# Reading a nanobody interface on a YdhG-like protein

The binder, a nanobody, covers a largely helical surface of its target, a YdhG-like domain-containing protein. Nonpolar side chains lie among charged ones there, beside a short loop.

The target sequence: MAKKTLVNAETEKDVHAFVETVQNEKRKADAKILLEVFKEVTGKEAKMWGKNMIGYGKYSYQRKNGDEFEWFRTGFSPAKAHMSLYMTYDVNTETELLNNLGKHKTGKGCLYVKSLSDVDMNILKQLIEKSYQLKR

The starting binder: QVQLVESGGGLVQPGGSLRLSCAASGFTFSKYVMIWVRQAPGKGPEWIAYIYGSVKEYRDDSTKGRFTISRDNAKNTLYLQMTSLKPEDTALYYCARAGNISRTSGYRGPGTQVTVSS

Co-folded model of the target and the binder:
């Protein structure tokens, strides 16, 4: 079983250097825009988490065995097939916002977009703000 | 109603320069990602550059070296300064606001023609 702290822990890797490694030029450009958008909405600096996640803010939680862990409140990852946006709550509950967002796909805590050109930025910022403000 | 109107296109010789403008209205211009896109005859649309706040991004290094995207939020105007123009830059150039592209009114203007030819 893989150790979660090794894969998903906050790192000291340079976020901007990581974004420069993104091979898809449109995804790289979108990632640079998202660095600014998440900073504007959260007021936090971007941090690298695990191999390829860019997280904003932090919270602590305790598992049943008493161990304490940290996680980011919201963030994103430039993936090969899409931009993954980590909303950290079931974003499918935001029916009205999603209907007006533009082209996307969802998972339970994730929002996936192929390009920011498909996305209404005002709606996206509202989703990011709700993700960041989620009570934990 | 979102409205975008481009101007500044025309016929230029190879090596020439043009400055395209895009006048925006019907939305809070400063809050949105703005995009220049071009479409050559018989080809699909090709994004050229994005701008959001002070962040400017270009499709590739060749575009970045010859084209400059900028915006003037006080005038609700987006710009594309083009230099060292080549025949392959011949296209309809239009600006777009990022968003839901399936709307009938669209988030793009009608475009301005740039023709680079001797």
């Amino acid at each position: 079983m893989a150790k979660k702290t090794l894969v998903n822990a906050e790192t000291e890797k340079d976020v901007h250097a990581f974004v420069e490694t993104v091979q898809n030029e449109k995804r790289k450009a979108d990632a640079k825009i998202l660095l600014e958008v998440f900073k504007e909405v959260t007021g936090k600096e971007a941090k690298m988490w695990g191999k390829n996640m860019i997280g904003y803010g932090k919270y602590s939680y305790q598992r049943k065995n008493g161990d304490e862990f940290e996680w980011f409140r919201t963030g994103f990852s430039p993936a090969k097939a899409h931009m993954s946006l980590y909303m950290t709550y079931d974003v499918n509950t935001e029916t009205e916002l999603l209907n007006n967002l533009g082209k996307h796909k969802t998972g339970k805590g994730c929002l996936y977009v192929k390009s920011l050109s498909d996305v209404d930025m005002n709606i996206l910022k509202q989703l990011i703000e709700k993700s960041y403000q989620l009570k934990r | 109603q979102v409205q975008l109107v481009e101007s500044g296109g025309g016929l230029v010789q190879p090596g020439g320069s043009l400055r395209l403008s895009c006048a925006a209205s019907g939305f809070t211009f400063s809050k949105y990602v703005m995009i220049w896109v071009r479409q050559a005859p018989g080809k699909g649309p090709e994004w050229i550059a994005y701008i959001y706040g002070s962040v400017k991004e270009y499709r590739d290094d060749s575009t970045k070296g010859r084209f400059t995207i900028s915006r003037d939020n006080a005038k609700n105007t987006l710009y594309l300064q083009m230099t060292s123009l080549k025949p392959e830059d011949t296209a309809l150039y239009y600006c777009a606001r990022a968003g839901n592209i399936s709307r009938t009114s669209g988030y793009r203007g009608p475009g301005t023609q740039v023709t680079v030819s001797s």

Numbering is sequential along each chain, with no antibody scheme. The covered surface lies mainly within target K26 to E40 and L116 to K125. All structures and outcomes here come from computational prediction of the interface, not from measurement. Each mutant is made from the baseline, meaning the best design so far, and compared with it.

## K31N

Does the K31N mutant lose affinity for the target? No, it gains a great deal of predicted affinity and becomes the baseline. In CDR1, lysine and asparagine alike only graze target M121, N122 and K125. Contacts shift elsewhere, with binder Y50 moving from target I33 to S117, but nothing clearly explains so large a gain.

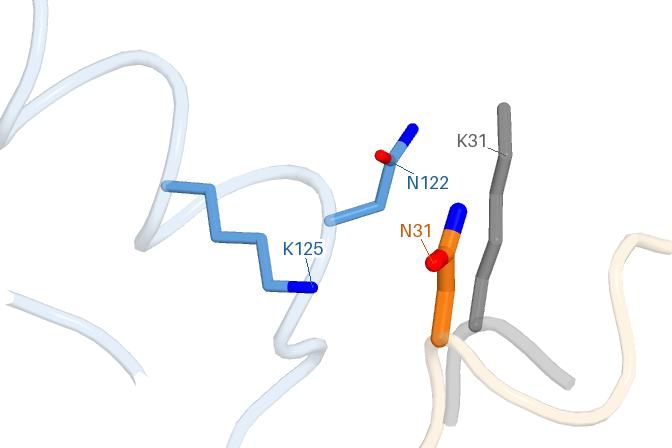
K31N near target N122 and K125, with the old side chain gray, the new one orange and target residues blue. Dashes in these pictures mark polar contacts in a single prediction; the text follows the consensus of the predictions, so the two can differ.

## V33F

Would V33F strengthen the binder's grip? No, the modelled grip weakens sharply, so valine stays. This CDR1 residue lightly brushes target L116, S117 and M121, and with phenylalanine the binder cannot be placed reliably. There may be too little room for a ring.

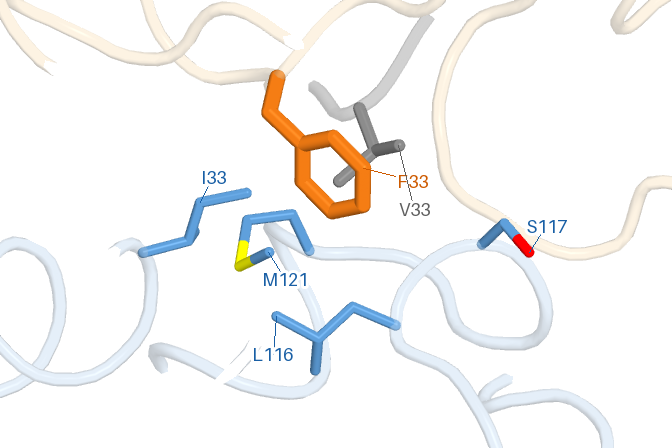
V33F with target I33, L116, S117 and M121.

## I35S

Would you call the I35S mutant a stronger or weaker binder? Weaker, by prediction, and it is set aside. The framework isoleucine rests against target S117, while serine makes no lasting contact, probably because it is too short.

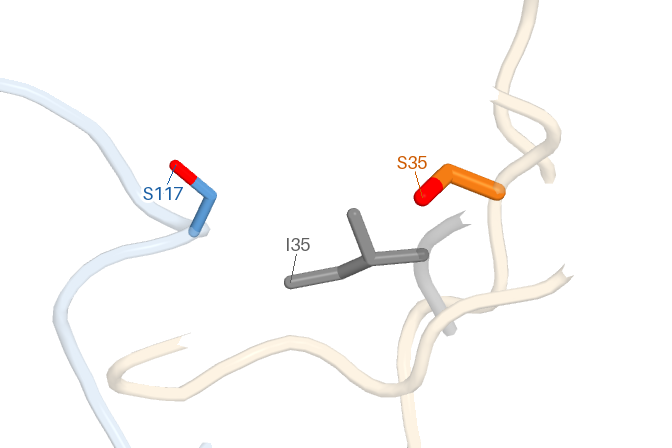
I35S beside target S117.

## Y50F

Tighter or looser binding after Y50F? Looser in the model, so tyrosine remains. This CDR2 residue hydrogen-bonds to target D30 and lies against S117. Without its hydroxyl, the ring settles against target K26, A29 and I33 instead. The new packing apparently does not repay the lost contacts.

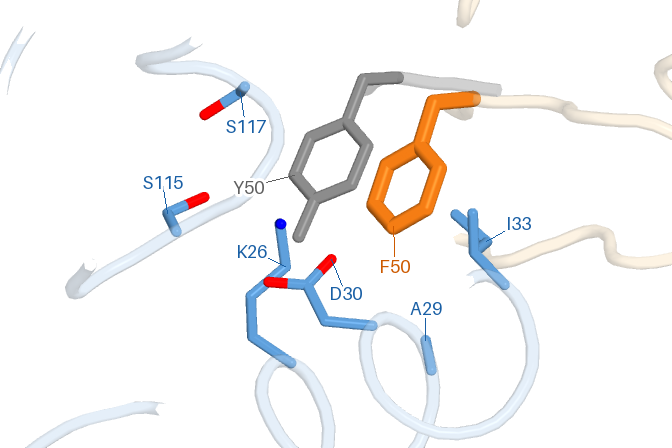
Y50F among target K26, A29, D30, I33, S115 and S117.

## E57Q

What is your verdict on E57Q: a help, a hindrance, or neither? Neither, as computed, and the baseline stands. Both side chains at this CDR2 position lean on target K26 and A29, while a hydrogen bond moves from the backbone of target K26 to that of E25. The negative charge seems dispensable.

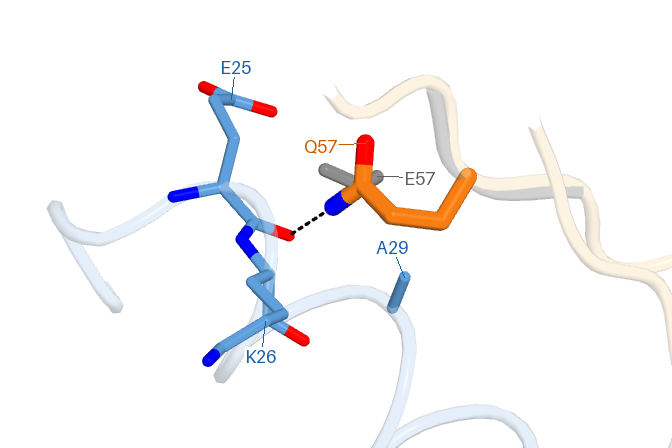
E57Q with target E25, K26 and A29.

## A98S

How would binding shift if the binder took on A98S? It is predicted to weaken, so the substitution is dropped. In CDR3, serine touches target S117 just as alanine does, so its hydroxyl brings no evident benefit. Meanwhile binder Y52 loses contact with target M121, which may contribute.

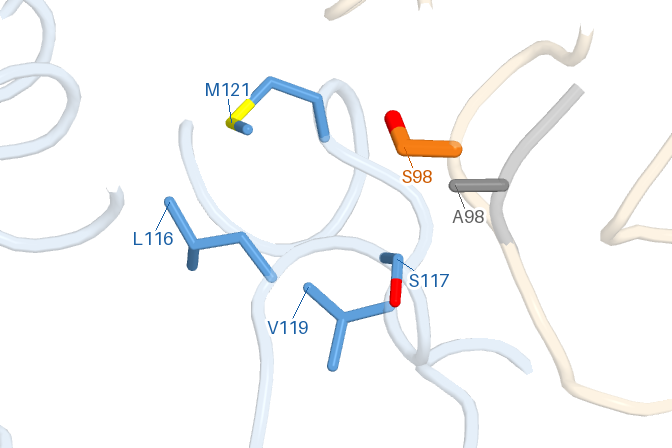
A98S near target L116, S117, V119 and M121.

## A98F

Does A98F cost the binder affinity? No, predicted affinity rises, and this mutant becomes the baseline. Phenylalanine keeps alanine's contact with target S117 and also reaches L116, suggesting that a longer side chain covers this patch better. Binder N31 and Y32 gain hydrogen bonds to target K125 and D120, respectively, although binder I35 parts from target S117 and binder Y50 from target D30.

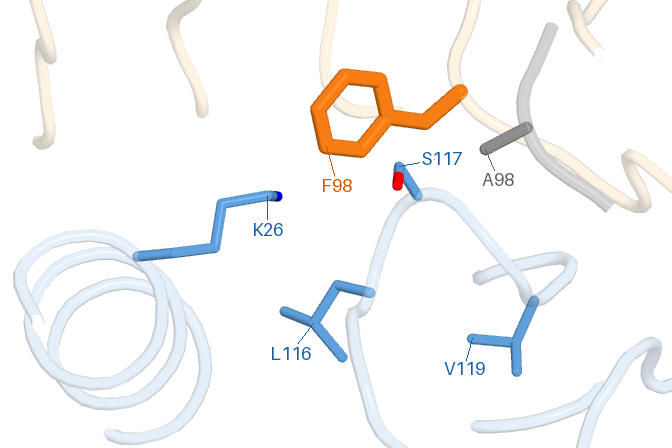
A98F with target K26, L116, S117 and V119.

## G99E

Would G99E give the binder a firmer hold? No, the predicted hold is far weaker, and glycine is kept. This CDR3 residue skims the target from S117 to D120, and the mutant has no dependable bound arrangement. Glutamate may crowd the loop or be repelled by target D118 and D120.

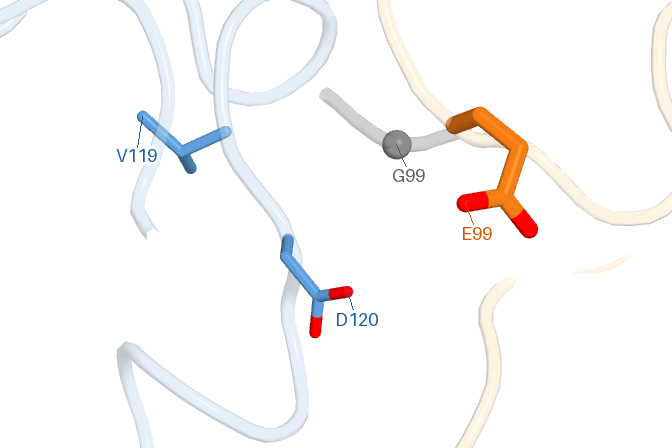
G99E beside target V119 and D120.

## E57I

If E57I were made, would the binder be stronger or weaker? Stronger, according to the prediction, and the substitution joins the baseline. Both residues sit against target A29, so the contacts alone do not explain the gain. Since neutral glutamine made little difference earlier, the benefit may come from setting a nonpolar side chain against alanine's methyl group.

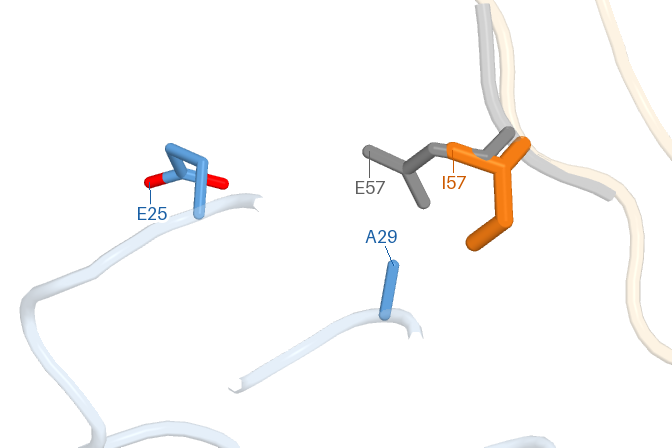
E57I near target E25 and A29.

## Y52R

Is binding tighter or looser with Y52R? Much looser, as modelled, so the baseline is unchanged. This CDR2 tyrosine nestles against target I33, E36, V37 and E40 and hydrogen-bonds to E40 and K125. Arginine might seem suited to the glutamates, yet no trustworthy complex emerges. A flexible, charged chain probably cannot replace the ring against the nonpolar residues.

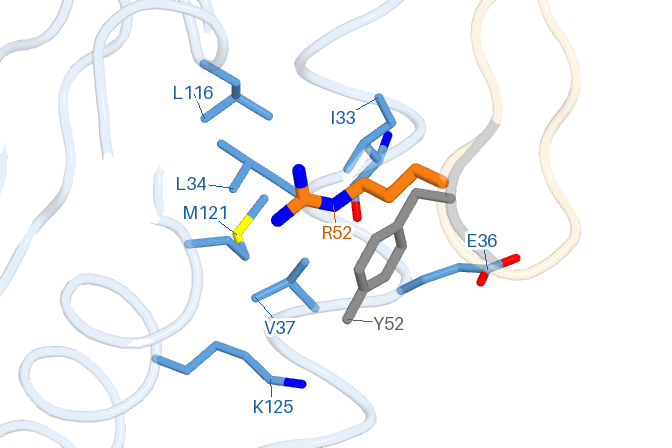
Y52R laid onto the baseline's pose, with target I33, L34, E36, V37, L116, M121 and K125.

## F98G

Is F98G a help, a hindrance, or neither? A hindrance to predicted binding, so phenylalanine stays. The ring presses on target S117, whereas glycine hardly reaches S117, V119 or D120. Binder N31 also loses its hydrogen bond to target K125, so the side chain at 98 may help seat the other loops.

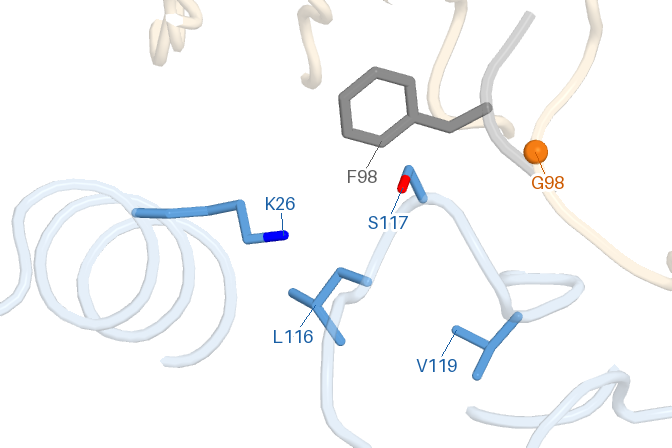
F98G with target K26, L116, S117 and V119.

## G53K

Which way would binding move with G53K? It is expected to weaken, and lysine is not adopted. This CDR2 glycine only grazes target E36, and lysine brushes E36 and E40 without forming a salt bridge. Neighbouring binder S54 loses its hydrogen bonding to target E36, suggesting that the substitution disturbs the loop's fit.

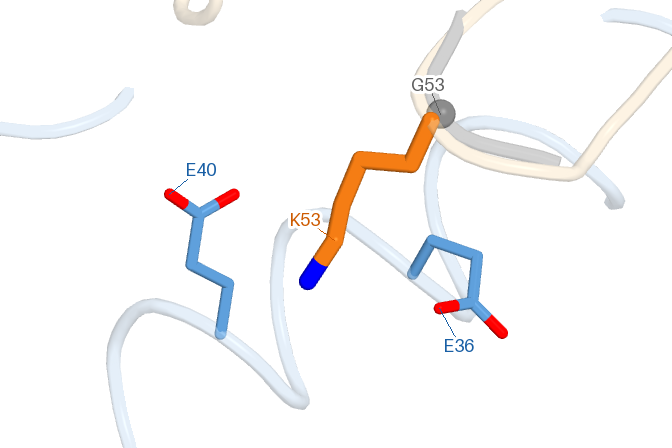
G53K beside target E36 and E40.

## F98N

Does the F98N mutant lose affinity? Yes, computed affinity falls steeply, and the baseline holds. Asparagine trades the ring's packing against target S117 for hydrogen bonds to the backbone of L116 and V119. These contacts do not account for the drop, though burying a short polar group can cost more than its hydrogen bonds return.

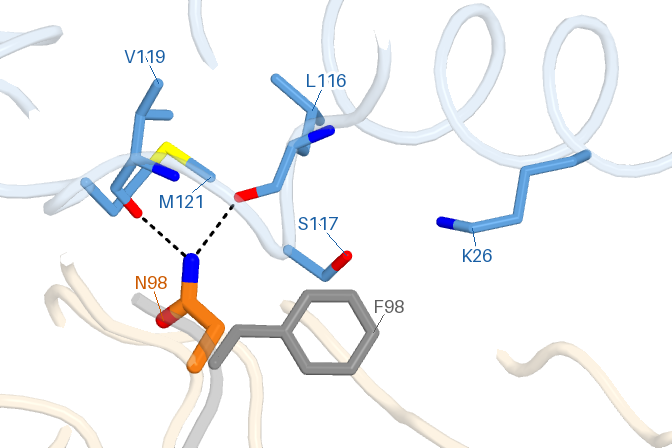
F98N among target K26, L116, S117, V119 and M121.

## Y32A

Would Y32A improve the grip on the target? No, it loosens the predicted grip, so tyrosine is retained. In CDR1 it hydrogen-bonds to target D120 and lies across D120 and N122. Alanine keeps no steady contact, presumably because it lacks both the ring and the hydroxyl.

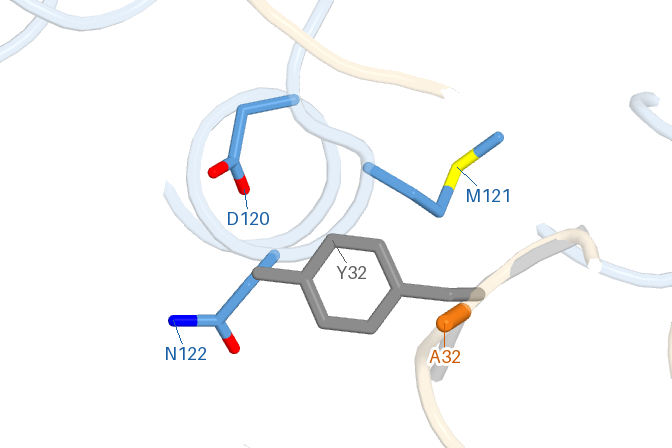
Y32A near target D120, M121 and N122.

## F98E

Does F98E make a stronger or weaker binder? Neither; predicted binding is comparable, and the baseline stays. Glutamate keeps the contact with target S117, reaches L116 and forms a salt bridge with K26. It also approaches the like-charged target D30, which may cancel that attraction.

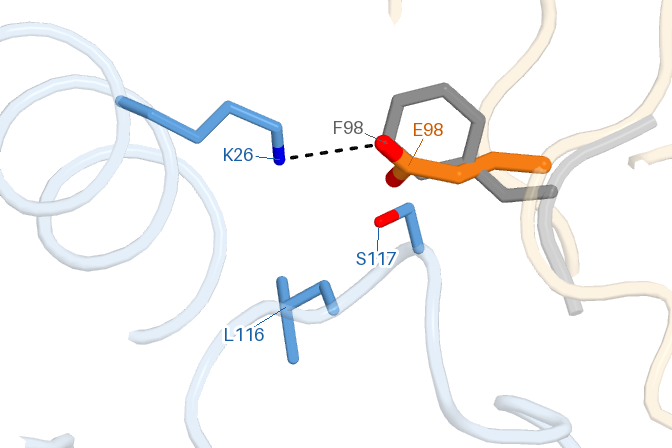
F98E with target K26, L116 and S117.

## Y52W

Tighter or looser after Y52W? Far looser, the prediction says, so tyrosine keeps its place. With tryptophan, the binder finds no convincing position on the target. The larger ring may not fit against target I33 and V37, and it lacks tyrosine's hydroxyl for bonding to E40 and K125.

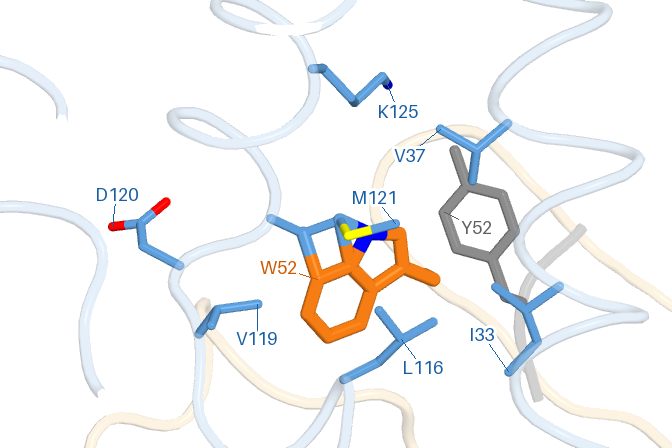
Y52W among target I33, V37, L116, V119, D120, M121 and K125.

## F98Q

How would you judge F98Q: help, hindrance, or neither? Neither, really, in the model, and phenylalanine remains. Glutamine rests on target S117 as the ring does, though binder G99 loses its backbone hydrogen bond to that serine. Across the mutants at position 98, reach appears to matter more than aromatic character.

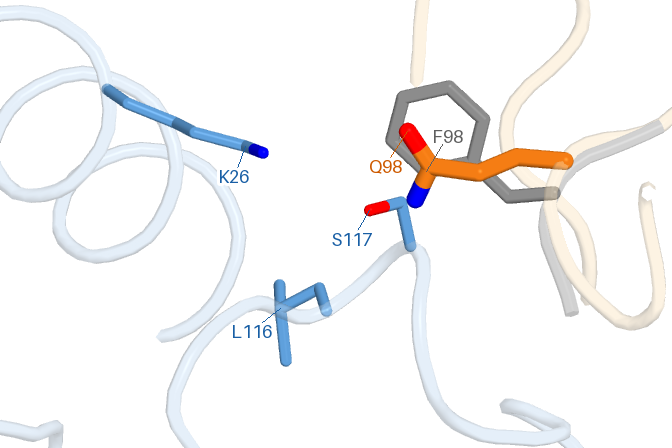
F98Q beside target K26, L116 and S117.

## K31N, E57I and A98F together

The best design in the series carries these three substitutions. Its interface is modelled with confidence, and it is predicted to bind far better than the starting binder.

Its sequence: QVQLVESGGGLVQPGGSLRLSCAASGFTFSNYVMIWVRQAPGKGPEWIAYIYGSVKIYRDDSTKGRFTISRDNAKNTLYLQMTSLKPEDTALYYCARFGNISRTSGYRGPGTQVTVSS

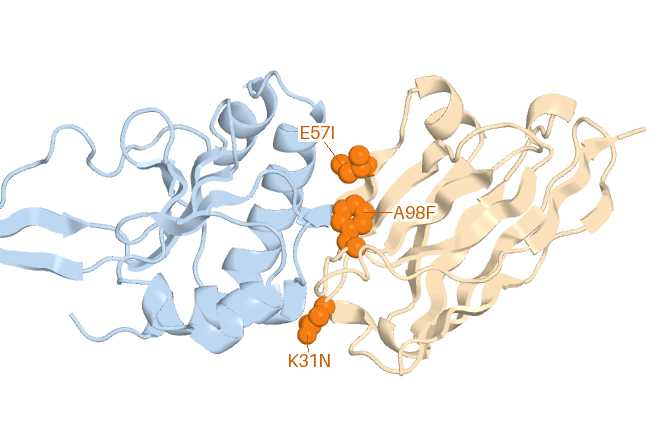
The whole complex, with the target pale blue, the binder pale orange and the side chains from K31N, E57I and A98F as orange spheres.

On the target helix bearing I33, E36 and E40, the predictions favor tyrosine at binder position 52, where it combines packing with hydrogen bonding. Nearby in the binder they prefer tyrosine to phenylalanine at 50, glycine to lysine at 53, and a nonpolar isoleucine at 57, facing target A29.

Along target L116 to K125, they favor asparagine at binder position 31 and tyrosine at 32, both hydrogen-bonded to the target in the final complex. Binder position 98 does best with a side chain of some length against target S117: phenylalanine, glutamate and glutamine fare alike, while glycine, alanine, serine and asparagine fall short. Isoleucine is preferred to serine at binder position 35.

Above all, the predictions argue against giving the binder phenylalanine at 33, arginine or tryptophan at 52, asparagine at 98, or glutamate in place of the glycine at 99, whose backbone bonds to that of target S117.